Substitutions in a minibinder against a Planctomycetota carboxypeptidase regulatory-like domain-containing protein

Target sequence: MSFKTYPTKVTITQKGQPLADASVTLHPLDPNGRGAQGKTDASGVAVMKSFGEGGAMAEGAMPGKYKVLVSKVLVPAGATATEGSDYDAAQSASADPYASAPKPLLPPKYNSWQQTPFECEVKESGPNEFTFDIPE

Starting binder, 64 residues: SIELTYDEIDVLANEVFNAIFGLKDMWEEAVRRGEVSEEDRREFERIMRILQRIYRKLLRRRLQ

The two are predicted to dock like this:
């Protein structure tokens, strides 16, 4: 048996302007649901993906209600080409002692399950296109 | 057994879910570069199943 997902897009703006390169996470409010995640493009749009059976990614999200979390960190310029491939963070830190750790660019509440003001509901009937503004 | 507060569950679930997508990105890059063996693929799939199972357990604990 496979789960069914439906195309889902989330647009994030900050003070009305598109917020690029932000991670958008959907955590289900149903214990049998599945989470989804995407990263916003230059227009602030994230195309959501869910993980399926055996570790494969499925496009879209399962129907249901979700908490919507948003995070964005500042990553030092020039180091992003190998981002995600270097899980030896301690070794990287010793190689460049002046490198700054990633810094959060959004208030922490938007990346908090309990504090986020954002929710959405993915429906089979669609369209599943949601927009959230961070007013600060 | 480990006792966890709701705040600890929420933070862990979010971090585990971010790790799933981070590992997936790293895997896809390694495949593109031709730097993977069949053993690497089996280990990647095993770790992904474990992380997904942890996430589901945290959701169920949090949401009943």
């Amino acid at each position: 048996m496979s789960f069914k997902t439906y195309p889902t897009k989330v647009t994030i703006t900050q003070k009305g302007q598109p917020l690029a390169d932000a991670s958008v996470t959907l955590h289900p409010l149903d214990p049998n649901g599945r989470g989804a995640q995407g990263k916003t493009d230059a227009s602030g749009v994230a195309v959501m993906k869910s993980f399926g059976e055996g570790g494969a990614m499925a496009e879209g999200a399962m129907p249901g209600k979700y908490k919507v979390l948003v995070s964005k960190v500042l990553v030092p310029a020039g180091a992003t080409a190998t981002e995600g491939s270097d899980y030896d963070a301690a070794q990287s830190a010793s190689a460049d002692p002046y490198a700054s750790a990633p810094k959060p660019l959004l208030p922490p509440k938007y990346n908090s399950w309990q504090q986020t003001p954002f929710e959405c509901e993915v429906k089979e009937s669609g369209p599943n296109e949601f927009t959230f503004d961070i007013p600060e | 057994s480990i006792e966890l507060t709701y705040d600890e569950i929420d933070v862990l679930a979010n971090e585990v879910f971010n790790a799933i997508f981070g590992l997936k990105d790293m895997w896809e890059e390694a495949v593109r570069r031709g730097e993977v063996s069949e053993e690497d693929r089996r280990e990647f799939e095993r770790i992904m199943r474990i992380l997904q199972r942890i996430y589901r357990k945290l959701l169920r604990r949090r949401l009943q």

None of these binders was made or assayed, so every structure and binding effect below is a prediction.

The first mutant carried L59→A, in the binder's second helix. Relative to the starting design, which served as the reference, it greatly weakened the predicted association. L59 had packed against target P28 and W113, and with alanine there the binder had no reliable modelled pose. A methyl group was probably too small to span these two nonpolar rings.

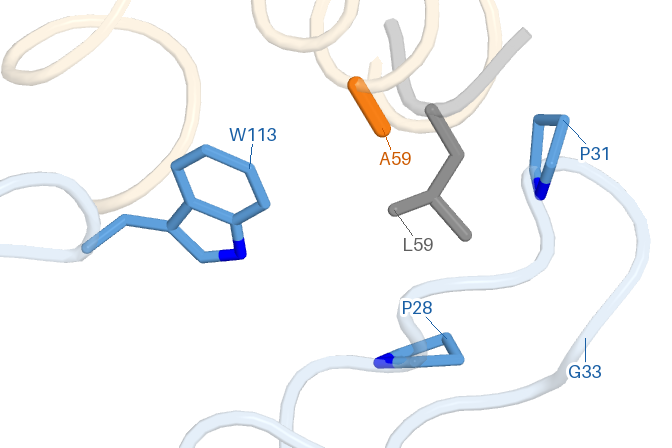
Binder L59→A near target P28, P31, G33 and W113, with the old side chain in gray, the new one in orange and target residues in blue. Each close-up shows one of several predicted models, with close polar atoms joined by dashes; the description keeps to bonds found in a majority of the models.

The next mutant combined A13→L and M26→L. According to the prediction, it bound better than the reference. Position 13, in the first helix, lay against target W113 before and after, while position 26 had no lasting target contact in either form. Binder R62 also came to rest on W113, and binder Y55 left target G35. Leucine plausibly covered more of the indole than alanine had, but neither substitution was tested alone. Both were carried forward in the new reference.

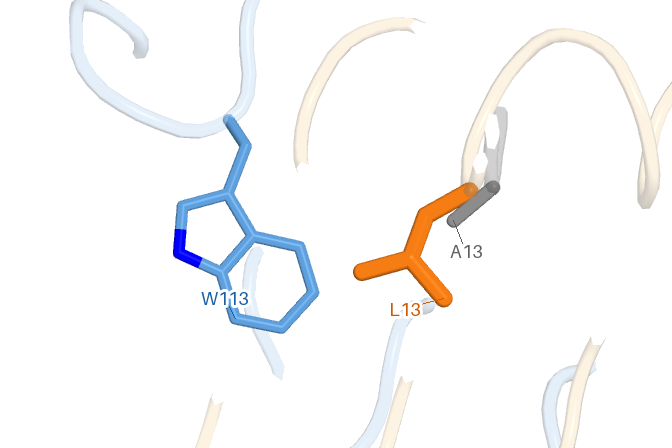
Binder A13→L beside target W113.

For L59→R, the short version was likely much worse binding. The reference leucine sat among target P28, P31 and W113, whereas the arginine mutant could not be placed with confidence. A long, charged side chain presumably suited this nonpolar site poorly. Leucine stayed.

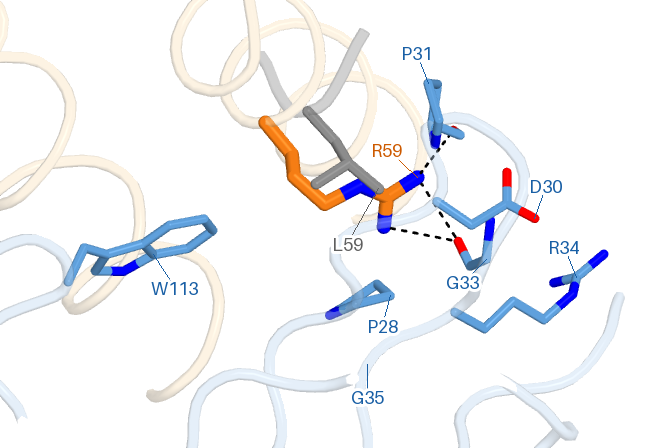
Binder L59→R with target P28, P31, W113 and nearby loop residues.

The computed outcome for D10→S with R62→P, against the reference, was a large loss. Binder D10 had packed on target W113 and hydrogen-bonded to Q114; serine kept a bond to Q114 but no longer reached W113. Position 62 also lost W113, as did binder L59, and binder L63 came away from target L29 and D30. Proline lacks the backbone NH that a helix needs and may have distorted the end of the second helix, although the two effects could not be separated. Neither was kept.

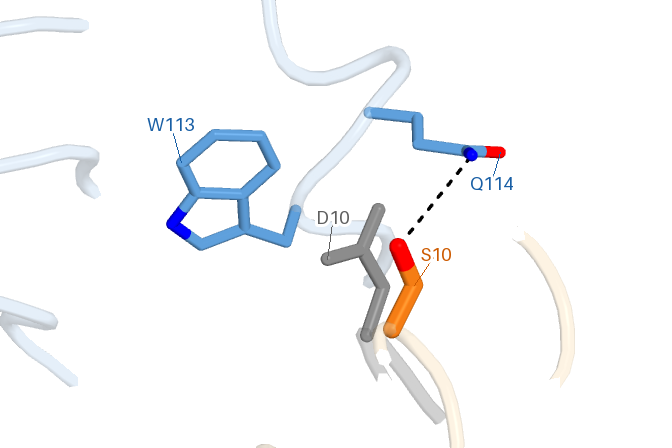
Binder D10→S beside target W113 and Q114.

The binder with D7→K roughly matched the reference in predicted binding. Aspartate, early in the first helix, had hydrogen-bonded to target Q114, which lysine only grazed. Since even a charge reversal made little difference, that bond probably contributed little. The reference was unchanged.

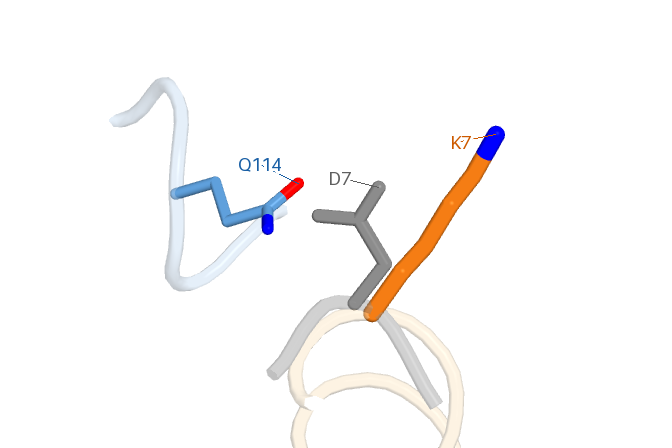
Binder D7→K beside target Q114.

When M48→S was applied to the second helix, computed binding stayed about flat. Methionine had packed on target F51, while serine only brushed G55, and binder F21 lost its contact with target K49. Those contacts appeared dispensable in this background, but serine offered no advantage and was not adopted.

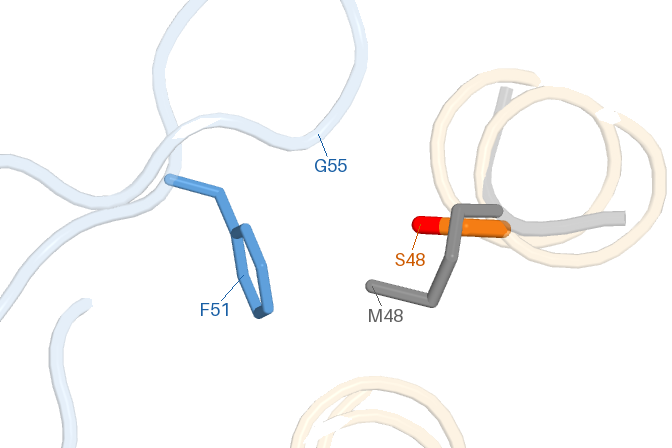
Binder M48→S near target F51 and G55.

Relative to the reference, N14→Q weakened the modelled association. From the first helix, asparagine had hydrogen-bonded to target H27 and N111 and packed on L69. Glutamine retained only the H27 bond. Binder D7 and N18 also lost their bonds to target Q114 and Q37, and F21 left target K49, although binder F44 picked up target G55. The extra methylene probably put the amide out of register with its partners. Asparagine was retained.

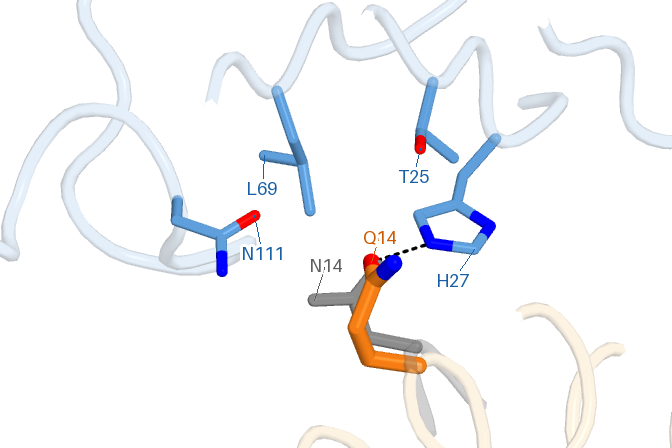
Binder N14→Q among target T25, H27, L69 and N111.

Q52→L and L59→F were tried together. By prediction, this mutant bound far worse than the reference, and no dependable pose emerged. Binder Q52 had only skimmed target F51 to G55, while L59 had occupied the site formed by P28, P31 and W113. A rigid phenyl ring may have crowded that site, but the loss could not be assigned to one substitution. Both were dropped.

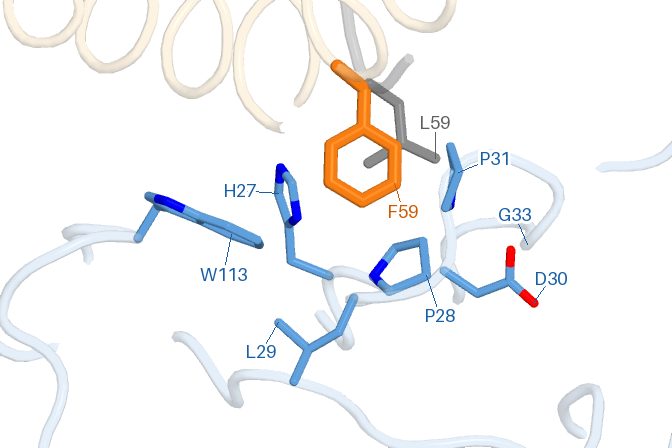
Binder L59→F with target H27, P28, P31, W113 and neighboring residues.

The result for L59→M, in short, was likely much poorer binding. The leucine's packing on target P28, P31 and W113 again gave way to an uncertain pose. Methionine is nonpolar and close to leucine in size, so hydrophobicity alone seemed insufficient. Taken with the other replacements, this suggested a need for leucine's compact, branched shape. The reference stood.

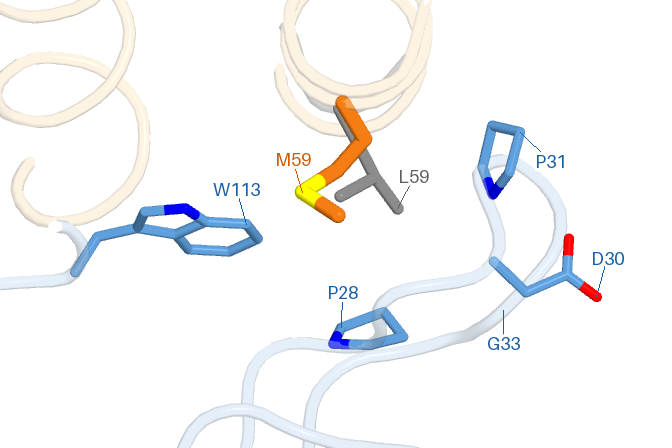
Binder L59→M near target P28, D30, P31, G33 and W113.

Measured against the reference, the predicted outcome for K24→G was a large gain. In the first helix, lysine had packed on target F51 and M57, whereas glycine made only slight contact with F51. Binder F21 gained contacts with target G35 and A36, and binder D25 formed a salt bridge with target K49. Hydrogen bonds from binder D7, N14 and N18 to target Q114, N111 and Q37 were lost. Glycine usually destabilizes a helix, but here removing the side chain may have let the helix settle more snugly against the target. This mutant became the reference.

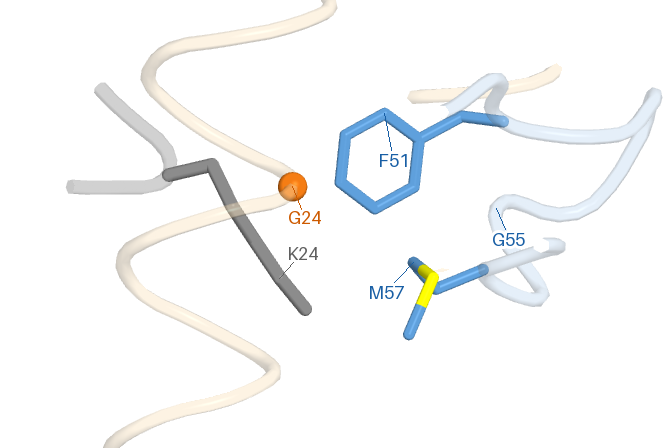
Binder K24→G near target F51, G55 and M57.

The binder with E28→D and E45→Y fell far short of the reference in computed binding. E28 had packed on target M57, and the shorter aspartate made no stable contact. In the second helix, tyrosine packed on target G54, which E45 had hardly reached. Binder F17 and I20 gained target F51, and F21 traded target G35 for M57, while binder F44 and M48 left target G55 and G54. The bulky ring may have displaced the second helix from these glycines, though its effect was not isolated. Neither substitution was retained.

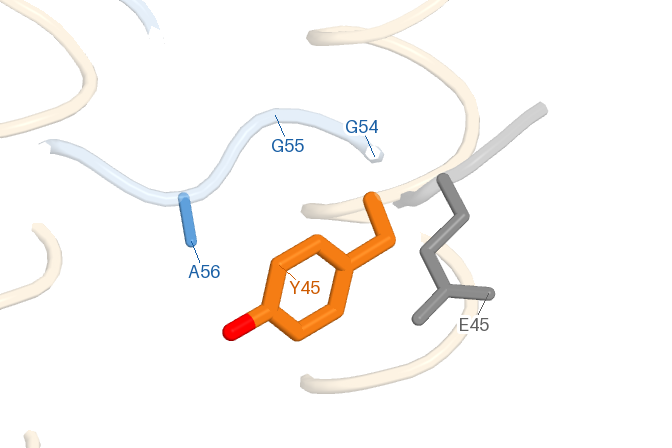
Binder E45→Y beside target G54, G55 and A56.

With G24→L applied, predicted binding went down sharply. Leucine packed on target M57, where glycine had merely grazed F51, and binder F17 and I20 gained contact with F51. However, the salt bridge from binder D25 to target K49 disappeared, as did the packing of binder E28 on M57 and of F21 on G35. Both lysine and leucine had now fared much worse than glycine, suggesting that bulk at position 24 obstructed the fit whether charged or not. Glycine stayed.

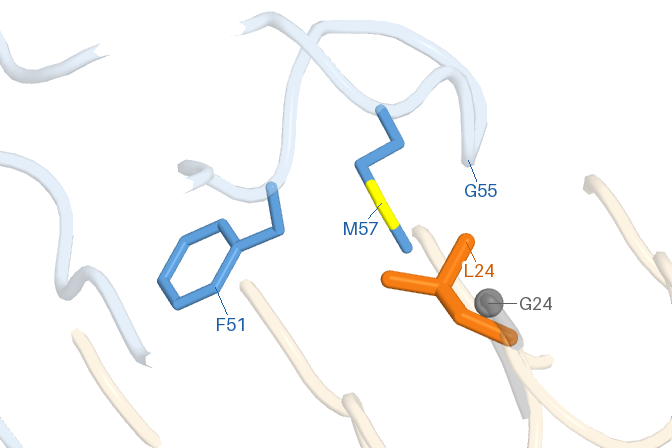
Binder G24→L near target F51, G55 and M57.

Q52→L was then tried alone, and it greatly weakened the modelled association relative to the reference. In this reference, glutamine hydrogen-bonded to the backbone of target F51 and G52 and packed on E53. Leucine, which cannot make such bonds, touched the loop only lightly. Binder R49 lost target E53 and F21 lost G35, while N18 gained a bond to target Q37 and I20 met F51. The exposed loop backbone probably needed a polar partner, and glutamine was kept.

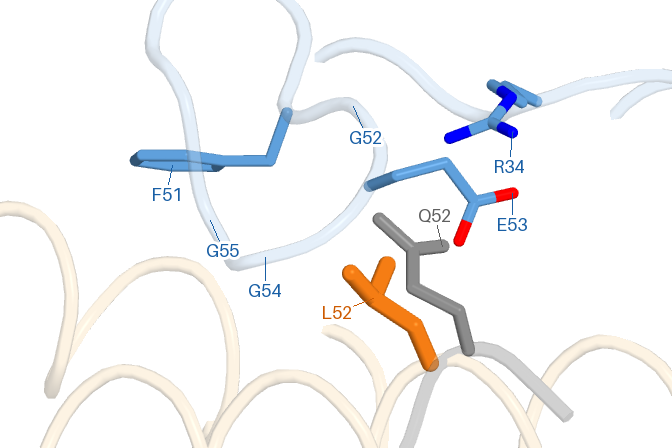
Binder Q52→L beside target R34 and the stretch from F51 to G55.

According to the prediction, the F17→L mutant bound better than the reference. From the first helix, phenylalanine had lain across target T25, H27, G35, A36 and Q37. Leucine kept only H27, G35 and Q37. Binder N18 regained its hydrogen bond to Q37 and I20 packed on target F51, while F21 left G35. The same shifts had accompanied the loss with Q52→L, so they did not explain the gain by themselves. The smaller side chain may simply have fitted this surface more easily. The mutant became the new reference.

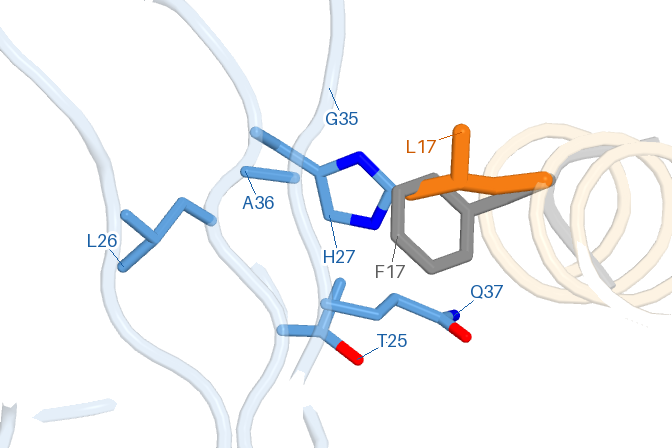
Binder F17→L over target T25, L26, H27, G35, A36 and Q37.

For L17→Q with E28→V, the short version was likely no change in binding. Glutamine kept leucine's contacts with target H27, G35 and Q37 and added a hydrogen bond to the L26 backbone. Valine gave up glutamate's packing on target M57 for glancing contact with F51 and M57, and binder F21 returned to G35. Position 17 seemed to tolerate a polar residue of similar size, although opposing effects could have cancelled. The pair was not adopted.

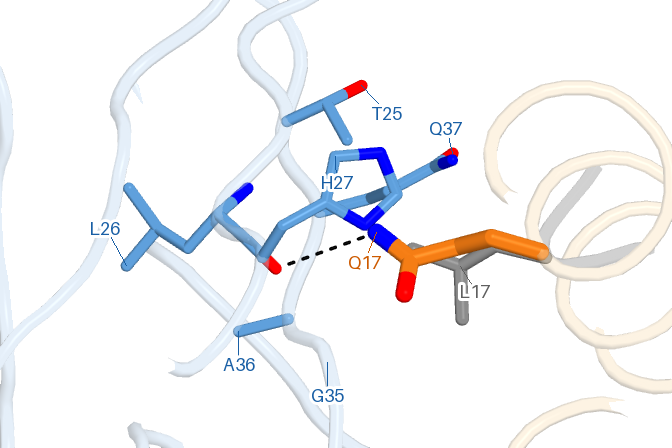
Binder L17→Q with target T25, L26, H27, G35, A36 and Q37.

The computed outcome for L17→Y with E45→A, compared with the reference, was a loss. Tyrosine packed on target T25, H27 and G35 and bonded to the G35 backbone, but lacked leucine's contact with Q37. Position 45 only grazed target G54 either way. Binder N14 and R49 gained hydrogen bonds to target N111 and the E53 backbone, and M48 moved from G54 to F51, while N18 lost Q37 and I20 lost F51. The result was consistent with an aromatic ring being too bulky at position 17, though E45→A may have contributed. Both were discarded.

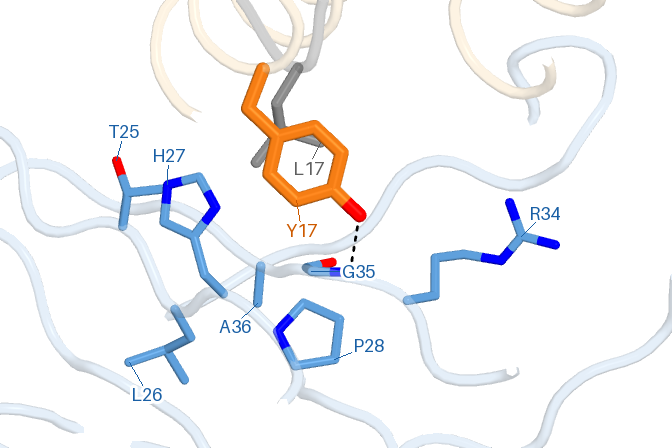
Binder L17→Y near target T25, H27, G35 and neighboring residues.

The best design overall carried A13→L, F17→L, K24→G and M26→L. It had a confidently modelled interface and was predicted to bind far better than the starting design.

Final binder: SIELTYDEIDVLLNEVLNAIFGLGDLWEEAVRRGEVSEEDRREFERIMRILQRIYRKLLRRRLQ

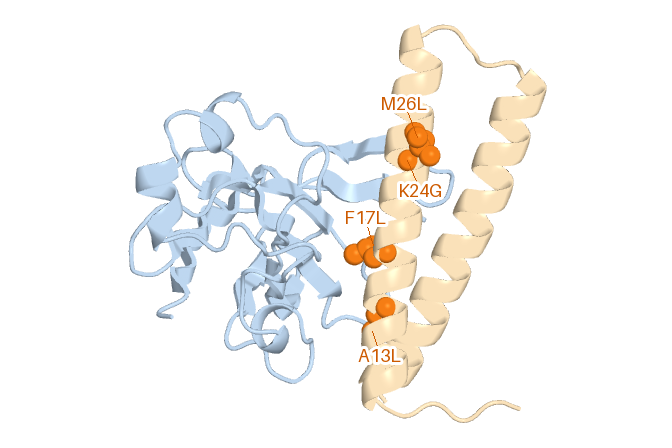
The final complex, with the target in pale blue, the binder in pale orange and side chains that differ from the start as orange spheres.

For this target, the predictions favored nonpolar packing around W113 and the prolines P28 and P31. Leucine at binder position 59 was central, with D10, L13, R62 and L63 also covering W113. Across the target's strands, they favored asparagine at binder position 14 to bond with H27 and N111, and a medium-sized side chain such as leucine at 17. Binder N18, I20, F21 and Y55 added contacts there that were not tested by substitution. Near target F51 and M57, the preference was for glycine at binder position 24, accompanied by a salt bridge from binder D25 to target K49, and for glutamine at 52 to bond with the target's backbone. Binder positions 7 and 48 tolerated the changes tried.

The predictions argued against replacing binder L59, even with methionine, and against bulk at 24, a longer amide at 14 or leucine at 52. An aromatic ring at 17 also looked unfavorable. Proline at 62 and tyrosine at 45 were suspect, though each was seen only alongside another substitution.